Researcher: This site on the ubiquitin-like protein NEDD8 sets a hydrophobic patch beside positive charges and a flexible, glycine-rich tail. How does an antibody Fv accommodate all three?

The target sequence is: MLIKVKTLTGKEIEIDIEPMDKVERIKERVEEKEGIPPAQQRLIFSGKQMNDDKTASDYKVNGGSVLHLVLALRGGNR

The starting antibody is: VH: QVQLQETGGGLVQPGGSMKISCVTSGFNKEYFVLSWVRQSPGKGLEWVAEIEDLFGAITTYYAPSVKGRFTVSRDDSQNMVYLQMNNLRAEDTGIYYCAQTDRLTGYMDYWGQGTTVTVSS VL: DIVLTQTPLTLPVSPGQRATISCRASQSLDYSGYKLLNWYQQKPGQPPKLLVHAASTLASGVPARFSGSGSGTDFTLTIHPVEPEDFATYYCQQSSDFPFTFGGGTKLEIK

Computed backbone of the complex, before any changes:
């Protein structure tokens, strides 16, 4: 399914994922397109920060969903 | 321009509770990070807590010295961040600052003037 | 917790001279290509003021006589030349791990 990842500058990145893909895989797809290491990425959907070990379906991400990408390094990986 | 002002400090007995406030202006309301930092002659500067708001996703962090006793919260409609302090101890005495925190690398570029909390019998 | 040890505790200098302040961390502050060490100035009755972030990046409006350097566990703030308004207390702060921690401070005093 196709989803969009939106940066704070307004750039939208289209990514093809499966419902059972882990969030860490989504971040790897973002790295492939933007060169941003997954460790720097925070993904937010529907008012929730997405955990790497959960799946897209755990957050109810569907085709056409828009995720927010925010970069953060403070506090390590938390 | 970002501006911060702390209010609500004062005198409280050990074991008591107090709520202090940070009035925020000029923040991006969709994503921001704010810290509470306290200062005392005996302990210097001590980071106490953080609230992170990323598109409505709220995350909080606490120093071990206050975890379980302090709670950070936000009222977006009033441009307010709160620090609820329970079971206060003498070592909690100090000047409490709120500070804007950079979401990427965690430096604090804007600070309020501070409010004094005194925990004494 | 990451401990930051600042040296010296008190640094007497004359205006026009170089001041060098050290901050040593109990573990590396390097993370994902960043150096998560910041420097603040504080004058009596005022909140801290950011001078340097990411070890070496000057904050907006900070004069070029301030500079930061270092990596890993060893970091330095340099003031050259020292001006009369620079007499204050200086703190390092790390943001690599929670809890964030501050150094004990270095008081820059007129000699």
């Amino acid at each position: 399914m196709l989803i969009k990842v939106k940066t704070l500058t307004g750039k939208e990145i289209e990514i093809d994922i499966e419902p059972m893909d882990k969030v860490e895989r989504i971040k790897e797809r973002v790295e492939e397109k933007e060169g941003i290491p997954p460790a720097q990425q925070r993904l937010i959907f529907s008012g929730k920060q997405m955990n790497d070990d959960k799946t897209a379906s755990d957050y109810k991400v569907n085709g056409g969903s828009v995720l927010h990408l925010v970069l953060a390094l403070r506090g390590g990986n938390r | 321009q970002v501006q911060l002002q702390e209010t609500g400090g004062g005198l409280v007995q050990p074991g008591g509770s107090m709520k202090i406030s940070c009035v925020t202006s000029g923040f991006n309301k969709e994503y921001f990070v704010l810290s509470w930092v306290r200062q005392s002659p005996g302990k210097g500067l001590e980071w106490v807590a953080e609230i992170e708001d990323l598109f409505g996703a709220i995350t909080t962090y606490y120093a071990p010295s206050v975890k379980g006793r302090f709670t950070v919260s936000r009222d977006d409609s009033q441009n307010m961040v709160y620090l609820q302090m329970n079971n206060l101890r003498a070592e909690d005495t100090g000047i409490y600052y709120c500070a804007q925190t950079d979401r990427l690398t965690g430096y604090m570029d804007y600070w309020g003037q501070g409010t004094t909390v005194t925990v004494s019998s | 917790d990451i401990v930051l040890t600042q040296t010296p505790l008190t640094l007497p200098v004359s205006p026009g001279q170089r001041a060098t302040i050290s901050c040593r961390a109990s573990q590396s502050l390097d993370y994902s290509g960043y150096k998560l060490l910041n420097w603040y100035q504080q004058k009596p009755g005022q909140p801290p003021k950011l001078l340097v972030h990411a070890a070496s990046t000057l904050a907006s409006g900070v004069p070029a006589r301030f500079s930061g350097s270092g990596s890993g566990t060893d970091f330095t703030l340099t003031i050259h030349p020292v001006e009369p308004e620079d007499f204050a207390t200086y703190y390092c702060q790390q943001s690599s791990d929670f809890p964030f921690t501050f150094g004990g401070g270095t008081k820059l005093e007129i000699k």

Modeller: The structures and binding effects discussed here are computed estimates, with no experimental test behind them. H: and L: mark the antibody's heavy and light chains, target residues have no prefix, and numbering runs sequentially along each chain.

Initially, H:Y31, H:L54 and H:F55 cover the patch formed by L8, I44, H68 and V70. H:E50 and H:E52 form salt bridges with R74 in the tail, while CDR-H3 and CDR-L3 hydrogen-bond to the tail's backbone. Each mutant is compared with the baseline, the best design so far.

Researcher: What does H:A57L do in CDR-H2?

Modeller: It is predicted to impair binding. Alanine rests against K48 and Q49, whereas leucine contacts I44 instead. Elsewhere, H:L104 loses its backbone hydrogen bond with L73, so the extra bulk may shift the fit of the tail.

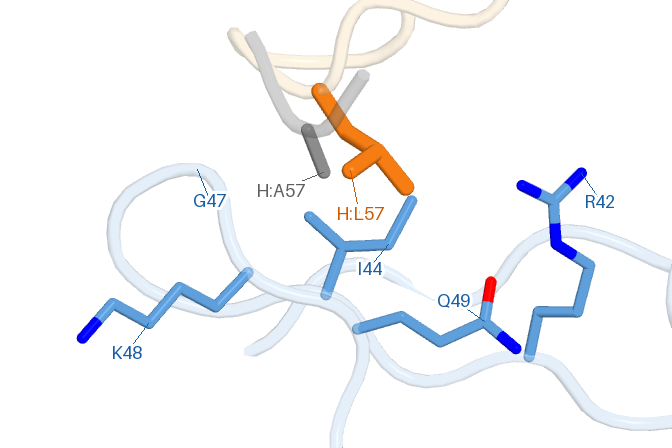
H:A57L is shown with R42, I44, G47, K48 and Q49, with the old side chain gray, the new one orange and target residues blue. These views use one predicted model apiece and draw its polar contacts as dashes; the text counts only contacts that most of the models share.

Researcher: And H:E30D in CDR-H1?

Modeller: Predicted affinity is about the same. Neither acid makes steady contact with the target, which probably explains why shortening the side chain matters little.

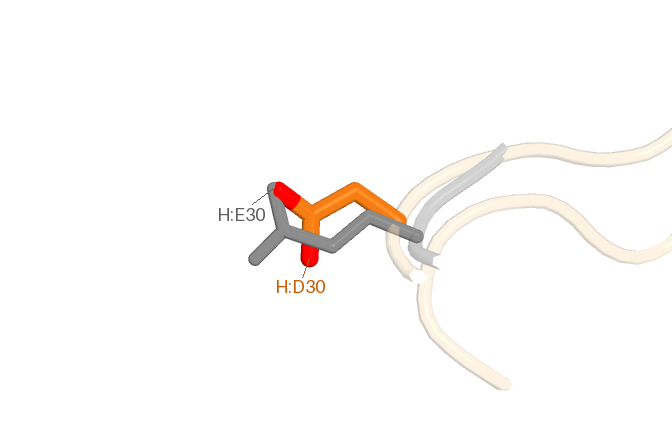
H:E30D is shown with no target residue close enough to draw.

Researcher: What about H:Y31F/H:D102R?

Modeller: The pair is predicted to destabilize the complex. Phenylalanine keeps tyrosine's contact with L8, and H:102 in CDR-H3 only grazes R74 with either side chain. Replacing an acid with a positive charge near R74 could be unfavorable, but neither mutation is tested alone.

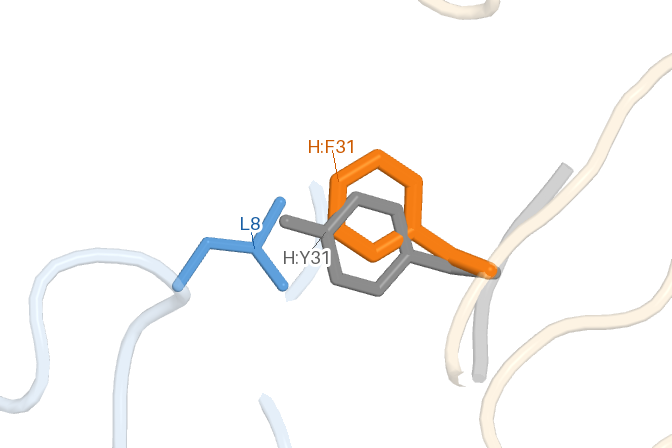
H:Y31F is shown beside L8.

Researcher: Does L:F100Y change anything in CDR-L3?

Modeller: It leaves predicted binding essentially level. The ring still lies against R74, and tyrosine adds a hydrogen bond to it. That bond may only repay the cost of removing water from the hydroxyl.

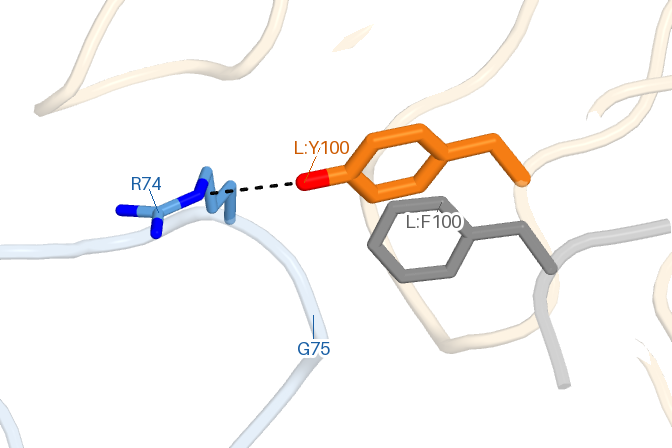
L:F100Y is shown with R74 and G75.

Researcher: How about removing a hydroxyl in CDR-L1, with L:Y34F?

Modeller: The score shows no real difference. Both rings contact L73, suggesting that this nonpolar contact has little need of the hydroxyl.

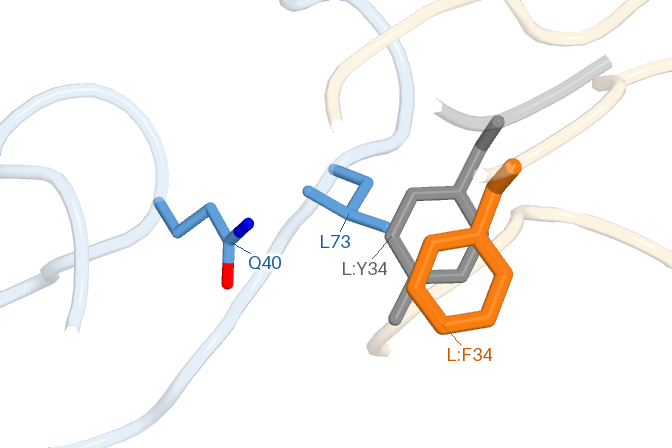
L:Y34F is shown with Q40 and L73.

Researcher: What follows from H:G106D in CDR-H3?

Modeller: There is neither a predicted gain nor a loss. Glycine hardly reaches R74, while aspartate forms a salt bridge with it. However, H:E52 loses its own bridge to R74, so one acid appears to substitute for another.

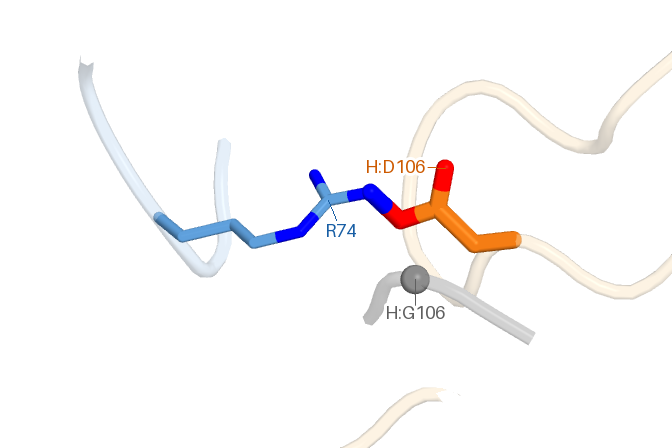
H:G106D is shown beside R74.

Researcher: And a larger ring, with L:Y34W?

Modeller: Predicted affinity holds steady. Tryptophan keeps the L73 contact, and new contacts between CDR-L3 and N77 bring no evident benefit. All three aromatic side chains seem to serve equally here.

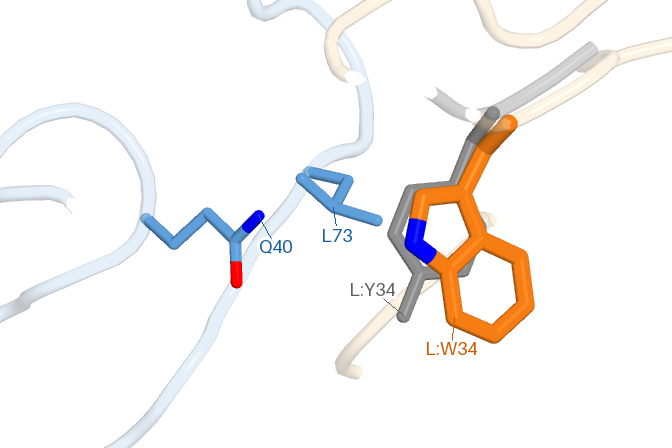
L:Y34W is shown with Q40 and L73.

Researcher: How does H:E52Y fare in CDR-H2?

Modeller: It is inferior by the score. Glutamate forms salt bridges with both R42, on a strand, and R74, in the tail. Tyrosine merely lies against R74, probably leaving these neighboring positive charges less well compensated.

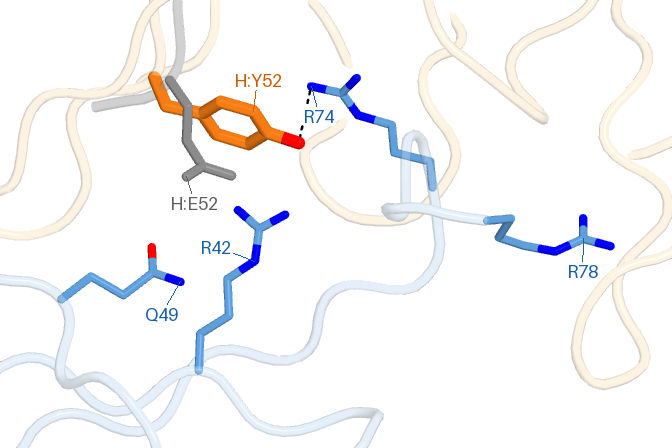
H:E52Y is shown with R42, Q49, R74 and R78.

Researcher: What about L:S95E in CDR-L3?

Modeller: The prediction is essentially unchanged. The backbone hydrogen bond to G75 persists, and glutamate adds a salt bridge to R74. As with H:G106D, though, H:E52 gives up its bridge to that arginine, suggesting that the acids compete for one partner.

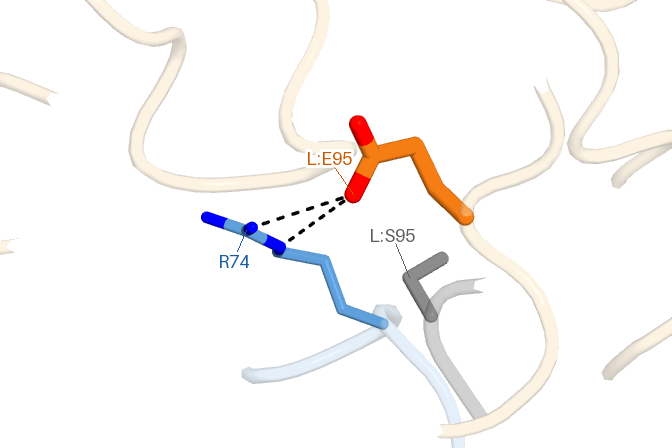
L:S95E is shown beside R74.

Researcher: What happens with H:F55L in CDR-H2?

Modeller: It roughly ties with the baseline by the score. Phenylalanine spans L8, H68 and V70, while the smaller leucine retains only H68. H:Y31 picks up V70, which may compensate. The starting design is still the baseline.

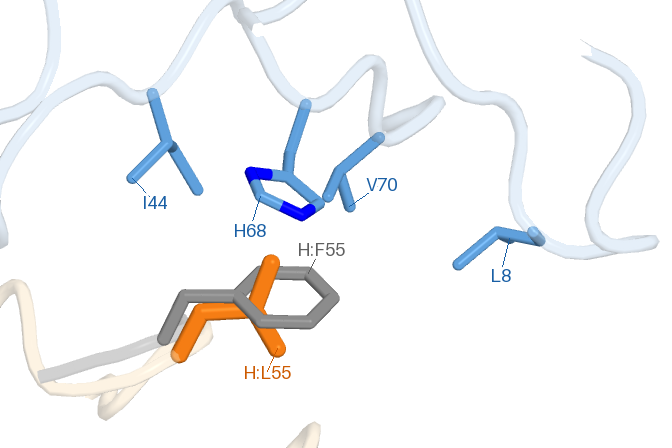
H:F55L is shown with L8, I44, H68 and V70.

Researcher: And H:R103V in CDR-H3?

Modeller: Predicted affinity increases, and this mutant becomes the baseline. Valine gives up arginine's contacts with L8 and V70 but keeps the backbone hydrogen bond to R74. The contacts alone do not explain the gain. Removing a flexible, positive side chain near an arginine-rich surface is one plausible reason.

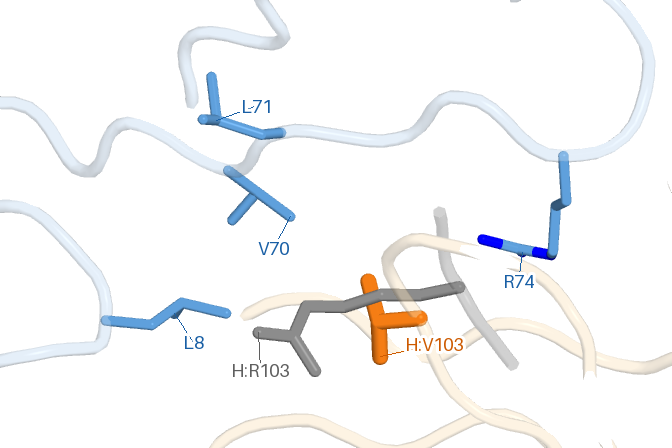
H:R103V is shown with L8, V70, L71 and R74.

Researcher: With that valine in place, what does H:Y31W do?

Modeller: It is neutral by the score. Tryptophan contacts L8 as tyrosine does. Nearby, H:A57 gains I44 while H:F55 loses V70, so the larger ring seems only to redistribute the packing.

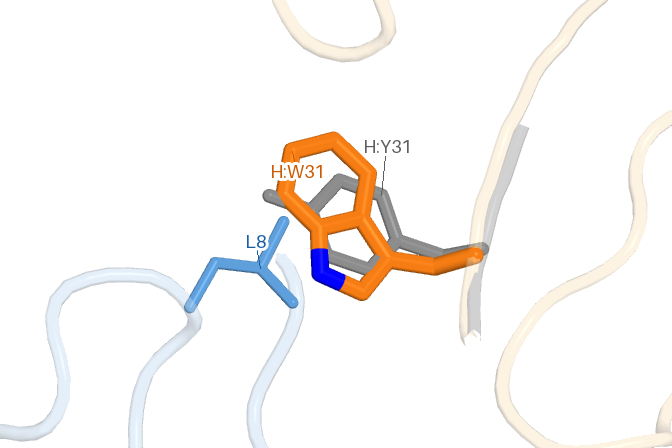
H:Y31W is shown beside L8.

Researcher: What about L:S32Y in CDR-L1?

Modeller: Predicted binding stays much as it is. Serine's hydrogen bond to Q40 gives way to ring contacts with P37, A39 and L73. This looks like an even trade of a polar interaction for packing, and serine stays.

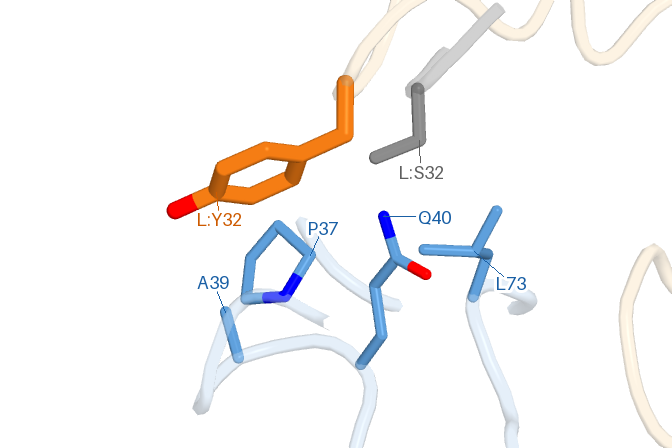
L:S32Y is shown with P37, A39, Q40 and L73.

Researcher: How does L:D97Q fare in CDR-L3?

Modeller: It is predicted to stabilize the complex and joins H:R103V in the baseline. Aspartate only brushes G75 and G76, whereas glutamine lies against R78. The adjacent L:S96 also gains a backbone hydrogen bond with G75. The longer, neutral side chain may help the loop settle along the tail.

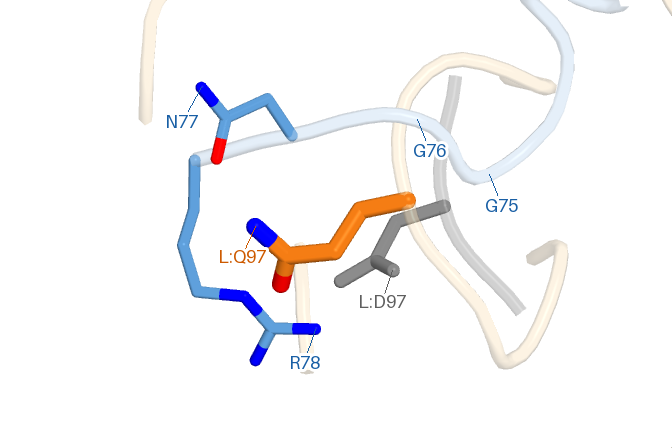
L:D97Q is shown with G75, G76, N77 and R78.

Researcher: What comes of H:L54K/L:S96D?

Modeller: The result is a large predicted loss. In CDR-H2, leucine covers I44 and V70; lysine keeps I44 but leaves V70 and hydrogen-bonds to Q49. In CDR-L3, aspartate retains serine's backbone bonds to G75 and G76 and adds a salt bridge and a backbone hydrogen bond to R78. Placing lysine's charge on the hydrophobic patch is a likely cost, although the two mutations' effects cannot be separated.

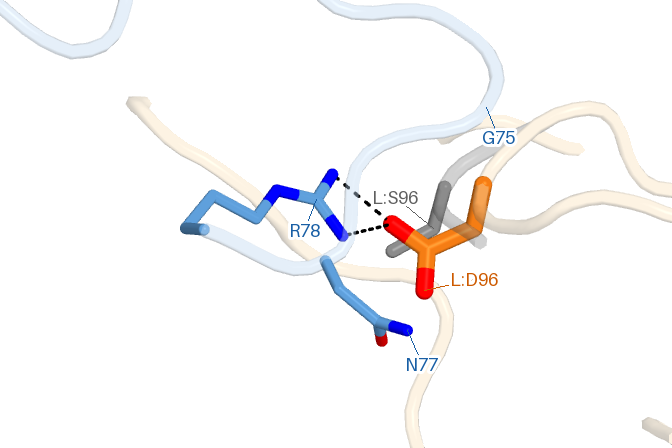
L:S96D is shown with G75, N77 and R78.

Researcher: And H:E50P in CDR-H2?

Modeller: Predicted affinity decreases sharply. The mutant cannot be placed reliably on the target, so its contacts are unknown. Proline cannot supply glutamate's salt bridge to R74, and its constrained backbone may also distort the antibody locally.

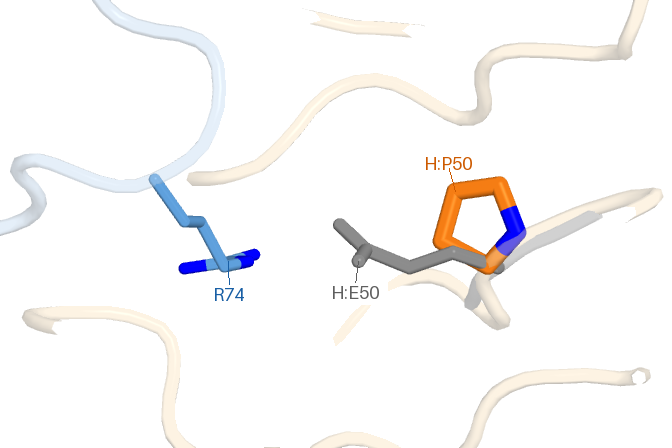
H:E50P is shown beside R74, with the mutant laid onto the earlier design's pose.

Researcher: What does H:T105L/L:F100Y do?

Modeller: The pair is predicted to improve binding, and both mutations are kept. In CDR-H3, threonine grazes R74, while leucine lightly touches both L73 and R74. At L:100, a hydrogen bond to R74 replaces ring packing. L:Y31 also shifts from G76 and N77 to Q40 and R78. L:F100Y alone is neutral on the starting design, so the gain could come from the leucine, the combination or the changed baseline.

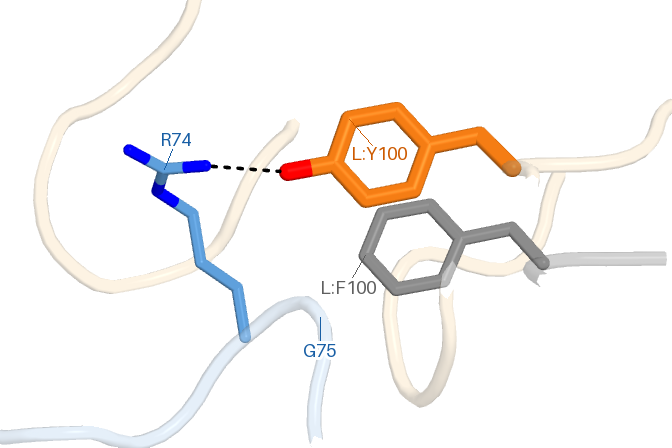
L:F100Y is shown with R74 and G75.

Researcher: Which design is best overall?

Modeller: The one carrying H:R103V/H:T105L/L:D97Q/L:F100Y. It is far superior to the start by the score, and its interface is predicted with confidence.

Its sequence is: VH: QVQLQETGGGLVQPGGSMKISCVTSGFNKEYFVLSWVRQSPGKGLEWVAEIEDLFGAITTYYAPSVKGRFTVSRDDSQNMVYLQMNNLRAEDTGIYYCAQTDVLLGYMDYWGQGTTVTVSS VL: DIVLTQTPLTLPVSPGQRATISCRASQSLDYSGYKLLNWYQQKPGQPPKLLVHAASTLASGVPARFSGSGSGTDFTLTIHPVEPEDFATYYCQQSSQFPYTFGGGTKLEIK

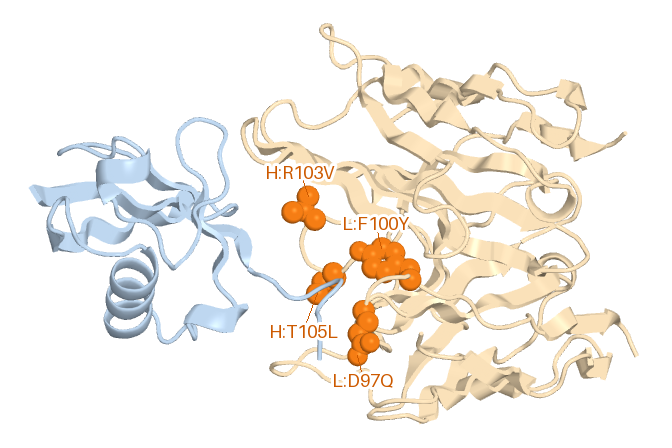
The whole final complex is shown with the target pale blue, the antibody pale orange and side chains that differ from the start as orange spheres.

Researcher: So what does this target want from a binder?

Modeller: The predictions favor acids at H:50 and H:52 to meet R74, with H:52 also reaching R42. They favor nonpolar cover for the patch around L8, I44 and V70, supplied by an aromatic ring at H:31, leucine at H:54, and phenylalanine or leucine at H:55. Any of the three aromatics tried at L:34 suits L73.

Along the tail, the modelled grip uses backbone hydrogen bonds from H:103, H:104, L:95 and L:96. Around these, the predictions prefer uncharged side chains: valine at H:103, glutamine at L:97, and leucine at H:105 together with tyrosine at L:100.

They argue against losing either CDR-H2 salt-bridging glutamate or enlarging H:57 to leucine. Positive charges at H:54 and H:102 are also suspect, though that evidence comes only from paired mutations. Extra acids near R74 bring no predicted gain when they simply displace an existing salt bridge.